# Designing a nanobody against a RecO N-terminal domain protein

The target is a DNA replication/recombination mediator RecO N-terminal domain-containing protein from Verrucomicrobiota.

Target sequence: MPDPELEIRGVLLNQEDTGENFSRLTLFSTHGLLRCLLRKSRKLSAVSPPDLFDEVEIILQPPKNQGISFVKEYQVLQKRMSLAMDRSRFETAGFLARFYIDNGEHLLDSPQFYRILQNALGSLLEDGFPPTVLVKSLFLFAREEGLPVKESWLSDLPSKTLEQAVTLLKRPVKESGDLNDLVPSLLESLCQWLRTDTELRC

Starting nanobody, numbered sequentially along the chain: QVQLQESGGGLVQPGGSLRLSCAASGDISTLISMGWYRQSPGKQRELVATIYSDGNTDHVYSVKGRFTISRENAKNAWYLQMNSLKPEDTGVYYCHAFDDWEGSSWGQGTQVTVSS

Here is the predicted structure of the unmutated complex.
């Protein structure tokens, strides 16, 4: 077989122009954080480029000189442009993108971080309450990273708040509306724990 | 935490078919997603197919049209029908479940070997 092309599924976290002919893509893939170059097409019939937060499948060409990889082909698997129609959902998706970019270089090699991100974005698309989406997503992220979020953060909450937090974390996002008023303070508490008690940037 | 057990792996010739089964120890109707991953020698574990709680399915590009994921909530099980198998599909196949509280659960894996 010829040199294998790398087939990757990922979420587009950032896209920026690099000169006239290329866009630099930052994706979070099933194999972690990935940067690659996409050649800009000037043809009207070309497949439209991915938008932020789209799930894509890409085929990368191996780099010739150990540099950055180039995109050979791509397919958009899930469009997520509707996130931009609501400020709170868009800001939450942006927070997740920053979080994964800031922390993604040193993650354990686990495909579950990709699943955690995908579930969060899916919940936002289904009108999930953004603070609830964030709390649940960050909690699962911390658990997958091997951090003692359950034993240290959750268990140290006051008894009444602990009961509510456990209920929130066990329920689907769309079934948690009765707890919405309490979730922003819970999210702030979790973010504070991540910033002070772990190496994660939050 | 849900316990998962795969079955249905084996040796098959190129072009053949296999059906993998994943049996779960508990109610799968509460899971966000159920899926299959595979790991080939010398490679990282990769997604193959996912079925979500709403019934929507998703397949990685390299198996699209050849593999079909399905589930049976009443039996707490999901399946991967693998058709038109290629040597590249050789690997250990793991079933996977995901929920908001426990996160990921994995089976122990079942070997699939496609060889003439």
């Amino acid at each position: 077989m010829p040199d294998p092309e790398l087939e990757i599924r990922g979420v587009l976290l950032n896209q920026e122009d690099t000169g006239e002919n290329f866009s630099r893509l930052t994706l979070f893939s099933t194999h972690g954080l990935l940067r690659c170059l996409l050649r800009k097409s000037r043809k009207l019939s070309a497949v439209s480029p991915p938008d932020l937060f789209d799930e894509v499948e890409i085929i990368l060409q191996p780099p010739k000189n150990q540099g950055i990889s180039f995109v050979k082909e791509y397919q958009v698997l899930q469009k997520r442009m509707s996130l931009a129609m609501d400020r709170s959902r868009f800001e939450t998706a942006g927070f997740l993108a920053r979080f994964y970019i800031d922390n993604g270089e040193h993650l354990l090699d686990s495909p579950q971080f990709y699943r955690i991100l995908q579930n969060a974005l899916g919940s936002l698309l289904e009108d999930g309450f953004p603070p609830t989406v964030l709390v649940k997503s960050l909690f699962l992220f911390a658990r997958e990273e091997g951090l003692p979020v359950k034993e240290s953060w959750l268990s140290d909450l006051p008894s009444k708040t602990l009961e509510q937090a456990v209920t929130l974390l066990k329920r689907p996002v769309k079934e948690s509306g009765d707890l919405n008023d309490l979730v922003p303070s819970l999210l702030e508490s979790l973010c504070q724990w991540l910033r002070t008690d772990t190496e994660l940037r939050c | 935490q849900v316990q998962l057990q795969e079955s249905g792996g084996g040796l098959v010739q190129p072009g053949g078919s296999l059906r993998l089964s994943c049996a779960a120890s508990g109610d799968i109707s509460t899971l966000i997603s159920m899926g299959w991953y595979r790991q080939s020698p010398g490679k990282q574990r990769e997604l193959v197919a996912t079925i979500y709680s709403d019934g929507n399915t998703d397949h990685v590009y390299s198996v699209k049209g050849r593999f079909t994921i399905s589930r049976e909530n009443a039996k707490n099980a999901w399946y991967l029908q693998m058709n038109s198998l290629k040597p590249e599909d050789t690997g250990v196949y793991y079933c996977h479940a995901f929920d908001d509280w426990e996160g990921s659960s994995w089976g122990q894996g079942t070997q699939v070997t496609v060889s003439s």

All structures and binding outcomes here are computational predictions, and none has been measured.

## CDR loops along the target's helices

Does I32N/Y52E hurt binding? Yes, it is predicted to. In the starting nanobody, CDR1's I32 grazes the target's N119, and CDR2's Y52 hydrogen-bonds to the target's R115. Glutamate might seem a natural partner for arginine, but the variant cannot be placed reliably, so its contacts offer no explanation.

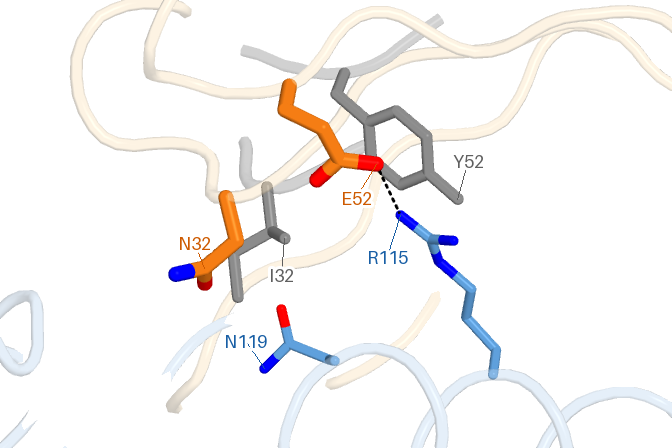
Y52E and I32N near the target's R115 and N119, with old side chains gray, new ones orange and target residues blue. Dashes in these pictures mark polar contacts in a single prediction; the text counts only contacts that most of the models share.

Is M34T/D100T an upgrade or a downgrade? A predicted upgrade, and it becomes the best design so far. Neither residue at CDR1 position 34 holds a steady contact. In CDR3, T100 still rests against the target's K136 but gives up aspartate's salt bridge, which therefore seems dispensable. The binder's T30 and T50 gain packing with the target's P172 and R115, respectively, while its E102 loses a salt bridge to the target's R143.

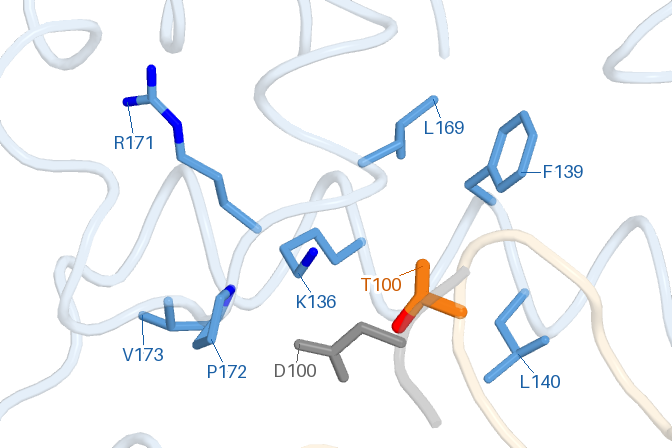
D100T among the target's K136, F139, L140 and L169.

If T30L/G103T were made, would binding suffer? Yes, severely, according to the prediction. CDR1's T30 lies against the target's P172, and CDR3's G103 skims the target's L140 and R143. No dependable arrangement emerges for the variant. Position 103 may need glycine's small size or flexibility, though T30L could also be responsible.

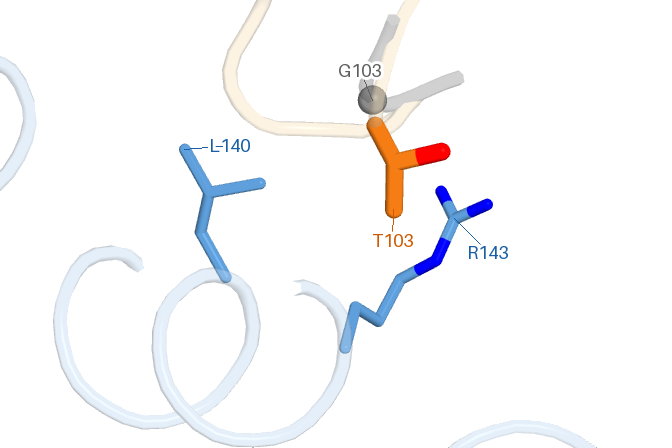
G103T, laid onto the earlier design's pose, near the target's L140 and R143.

Would ordering S33N/Y52F give a better binder? No, a much worse one is expected. N33 brushes the target's R115, where serine had no steady contact. F52 retains only a light touch on that arginine, against which tyrosine packed. Losing the hydroxyl may shift the ring, or the larger residue at 33 may disturb the fit.

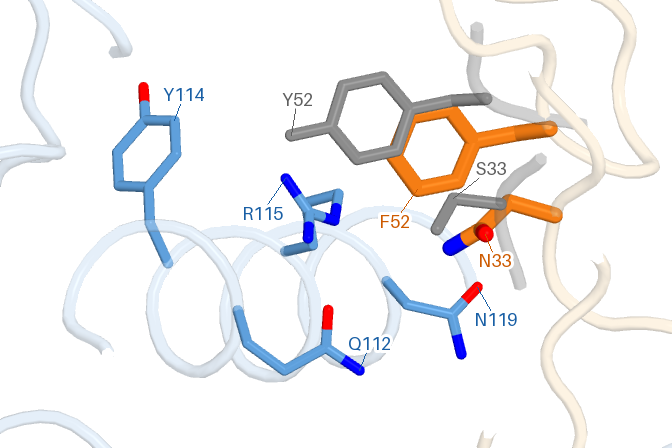
Y52F and S33N near the target's Y114, R115 and N119.

What does S33D/T57K do to binding? It sharply weakens predicted binding. The binder's S33 has no steady partner, and its T57 backbone hydrogen-bonds to the target's R9. The variant's placement is too uncertain to read contacts from. Both replacements of S33 accompany large losses, hinting that a small residue suits this spot, but neither is tested alone.

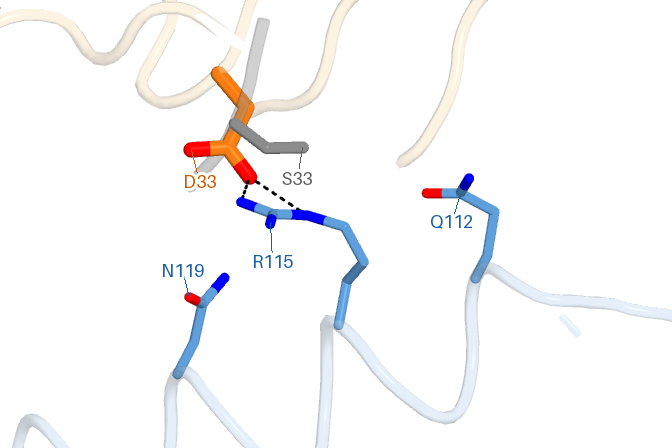
S33D near the target's Q112, R115 and N119.

## CDR3 and its neighbours

Does D54S/F98L hurt binding? No, it is predicted to help greatly, and this variant is now the best design so far. In CDR2, D54 had no steady contact, while S54 lightly touches the target's E126 without bringing a like charge. In CDR3, F98 lay across the target's Q112, R115, I116 and L140; the smaller L98 settles against L140 and E144. The framework engages too, with Y37 bonding to the target's R115 and L47 meeting the target's P111. Removing the ring may allow closer seating, although the two changes cannot be credited separately.

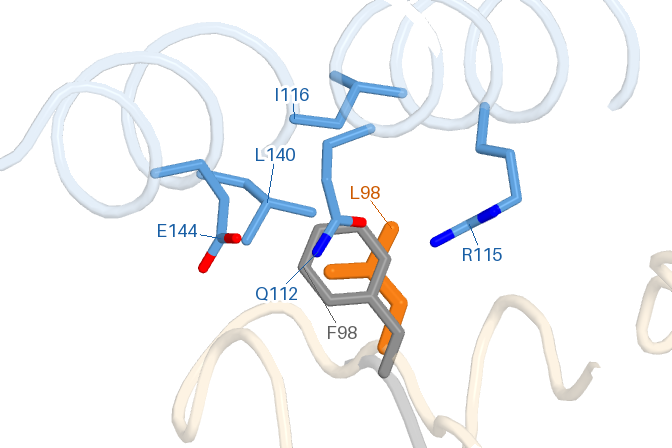
F98L among the target's Q112, R115, I116, L140 and E144.

Is Y52I/H96Y an upgrade or a downgrade? Neither: the prediction is a sideways move, and the variant is not kept. I52 drops tyrosine's packing with the target's R115 and Q118. In CDR3, Y96 only grazes the target's Q112 and E144, whereas histidine hydrogen-bonded to Q112 and R115. The binder's S33 picks up R115, but the contacts do not explain why so much loss is tolerated.

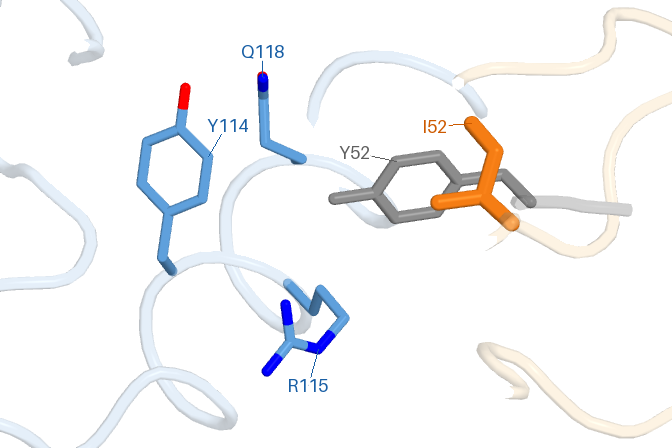
Y52I near the target's Y114, R115 and Q118.

If H59R/L98R were made, would binding suffer? Yes, the computed binding declines. In CDR2, R59 turns a faint contact with the target's R9 into a backbone hydrogen bond. R98 keeps leucine's contact with the target's L140, hydrogen-bonds to Q112 and forms a salt bridge with E144. However, it also brings positive charge close to the target's R115, which loses its bond to the binder's H96. That repulsion may outweigh the gains.

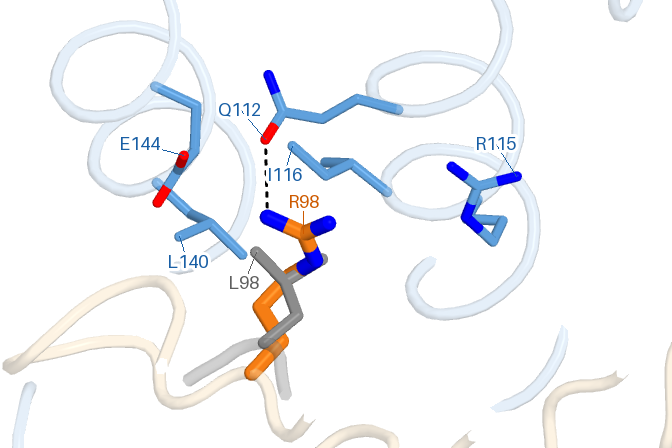
L98R among the target's Q112, R115, L140 and E144.

Would ordering S54F/L98T give a better binder? No, an equivalent one is predicted, so the binder keeps S54 and L98. F54 spreads over the target's G122, S123 and E126, where serine only brushed E126. T98 stays against the target's L140 and trades packing with E144 for a hydrogen bond to Q112. Both positions seem to allow some variety, unless the changes offset each other.

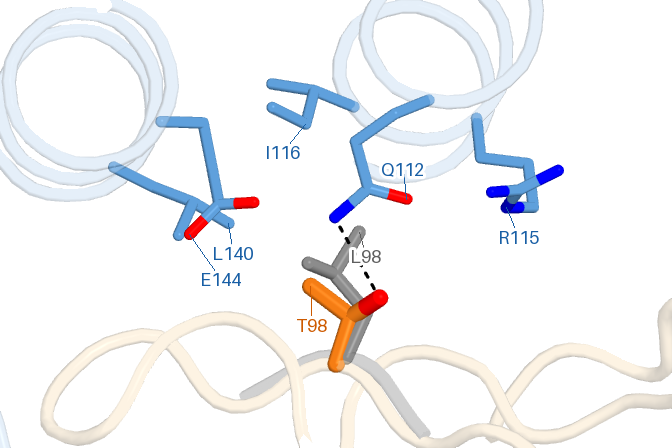
L98T among the target's Q112, L140 and E144.

What does D99Y/W101Y do to binding? It weakens modelled binding greatly. CDR3 position 99 only skims the target's L140 with either side chain. W101 nestles among the target's F139, K150, L154, V166, L169 and K170. Y101 no longer packs against L154 or V166, and the backbone hydrogen bonds to the target's R143 and K150 disappear. The smaller ring probably underfills this largely hydrophobic pocket, though D99Y may contribute.

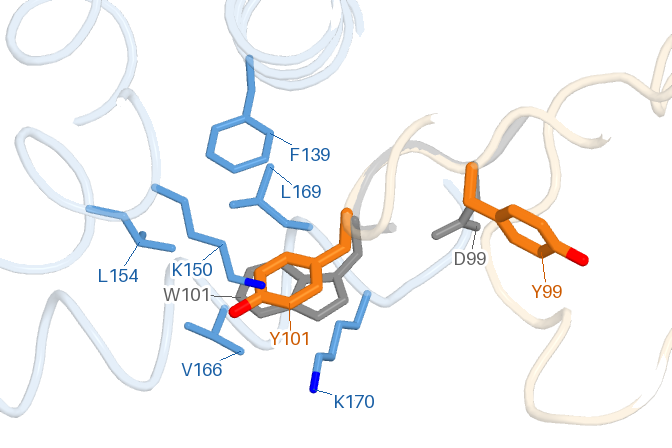
W101Y and D99Y with the target's F139, K150, L154, V166, L169 and K170.

## CDR2 and the surface around the target's R9 and R115

Does D58L/T100S hurt binding? Yes, predicted binding falls. CDR2's D58 forms a salt bridge with the target's R9, albeit near the target's like-charged E55. Leucine lies against R9 and Y114 but cannot pair charges. S100, lacking threonine's methyl group, loosens its hold on the target's K136, and neighbouring W101 loses its backbone bond to the target's K150. Either change could account for the decline.

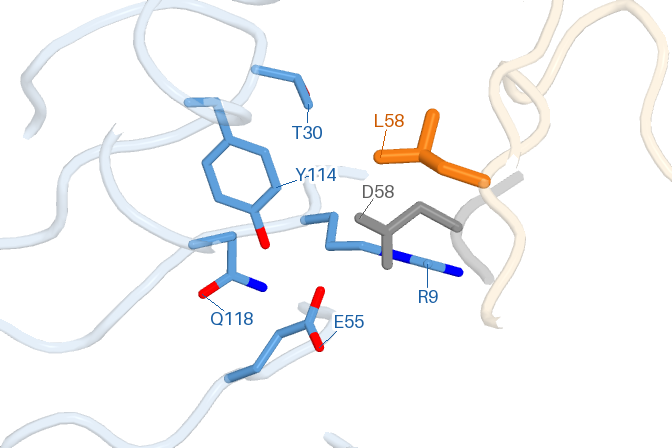
D58L near the target's R9, E55 and Y114.

Is Y52H/D58E an upgrade or a downgrade? A predicted downgrade. H52 keeps tyrosine's packing with the target's R115 but loses Q118. E58 retains aspartate's charge, yet lies against the target's R9 and Y114 without the salt bridge. Chain length may therefore matter at 58, although Y52I/H96Y also lost that bridge at no evident net cost.

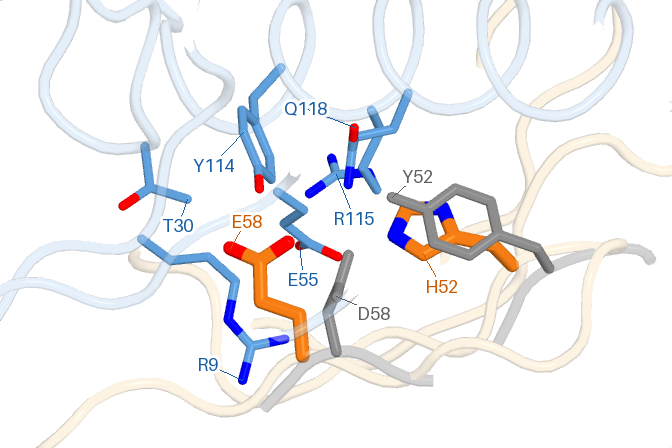
D58E and Y52H near the target's R9, Y114, R115 and Q118.

If I32S/T50Q were made, would binding suffer? Yes, heavily, in the prediction. The binder's I32 rests on the target's N119, and CDR2's T50 on the target's R115; both contacts fade to a light touch. Framework L47 also leaves the target's P111. Serine may be too small and glutamine too long to preserve the fit.

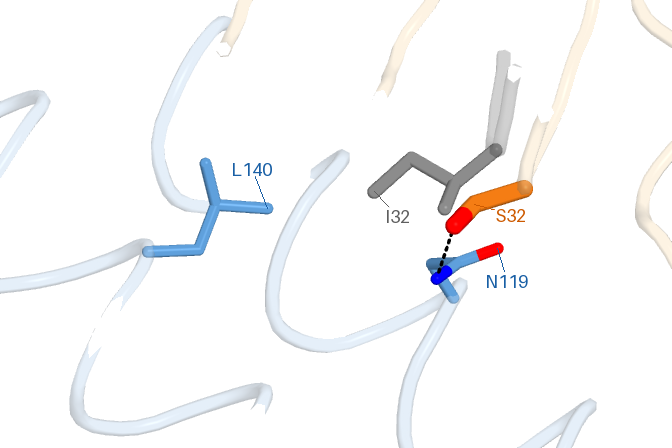
I32S near the target's N119 and L140.

Would ordering T50D/S53Y give a better binder? Yes, a better one is expected, and it becomes the best design so far. D50 replaces threonine's packing against the target's R115 with a salt bridge, though the binder's Y37 lets go of that arginine. Y53 makes a backbone hydrogen bond to the target's N119, where serine had no steady contact. The binder's S54 and N56 also engage the target's Q118 and E126, respectively. Charge pairing and a better-seated CDR2 plausibly both help.

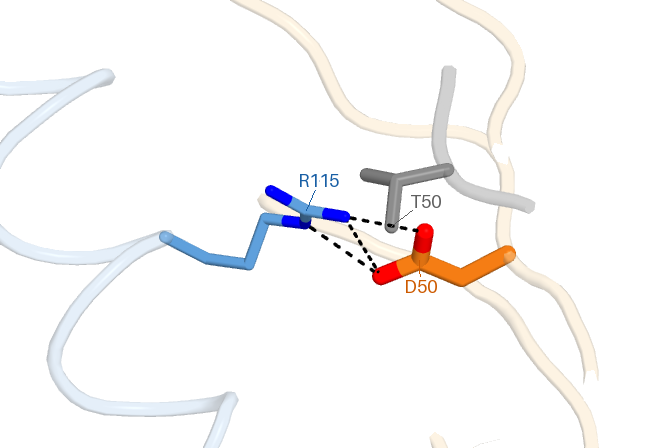
T50D beside the target's R115.

What does D50T/G103R do to binding? It is predicted to weaken binding drastically, and no trustworthy complex emerges. D50T removes the acid paired with the target's R115, while G103R puts a long, positive side chain where glycine skimmed the target's L140, R143 and E144. Earlier designs accommodated T50, so suspicion falls mainly on crowding or repulsion at 103.

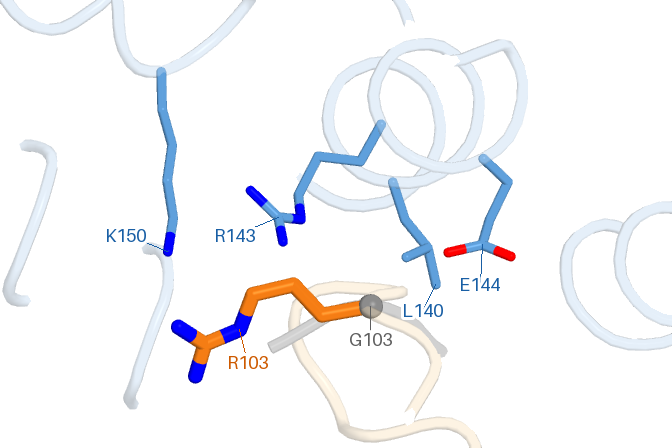
G103R, laid onto the earlier design's pose, near the target's L140, R143, E144 and K150.

## What the target favors

The best design overall carries M34T/T50D/S53Y/D54S/F98L/D100T. It has a confidently modelled interface and far better predicted binding than the starting nanobody.

Its sequence: QVQLQESGGGLVQPGGSLRLSCAASGDISTLISTGWYRQSPGKQRELVADIYYSGNTDHVYSVKGRFTISRENAKNAWYLQMNSLKPEDTGVYYCHALDTWEGSSWGQGTQVTVSS

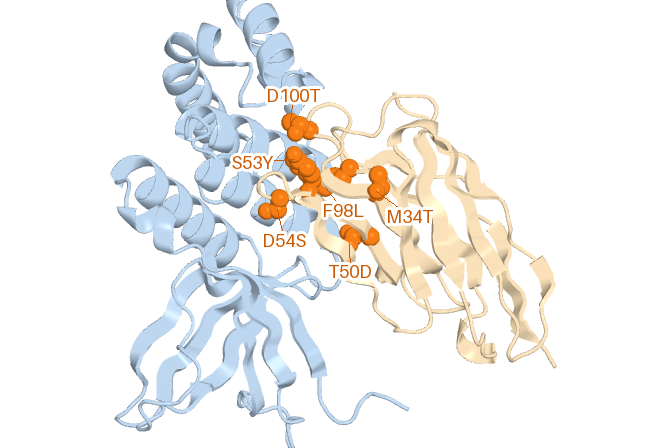
The whole final complex, with the target pale blue, the binder pale orange and side chains that differ from the start as orange spheres.

Because the changes came in pairs, preferences at single positions remain inferences. In CDR3, the predictions favor tryptophan at 101, filling the target's pocket around F139, L154, V166 and L169. They also favor a modest, uncharged side chain at 98 against the target's L140, threonine at 100 beside the target's K136, and glycine at 103.

In CDR2, they favor aspartate at 50 to pair with the target's R115, tyrosine at 53 with its backbone bonded to the target's N119, and an uncharged residue at 54 near the target's E126. Tyrosine at 52 and aspartate at 58 are reasonable to retain, though neither is shown to be essential. CDR1's I32 supplies packing against the target's N119, as framework Y37 and L47 do against the target's P111.

The predictions argue against a smaller ring at binder position 101, positive charge at 98, larger residues at 33 or 103, and small or polar replacements for I32.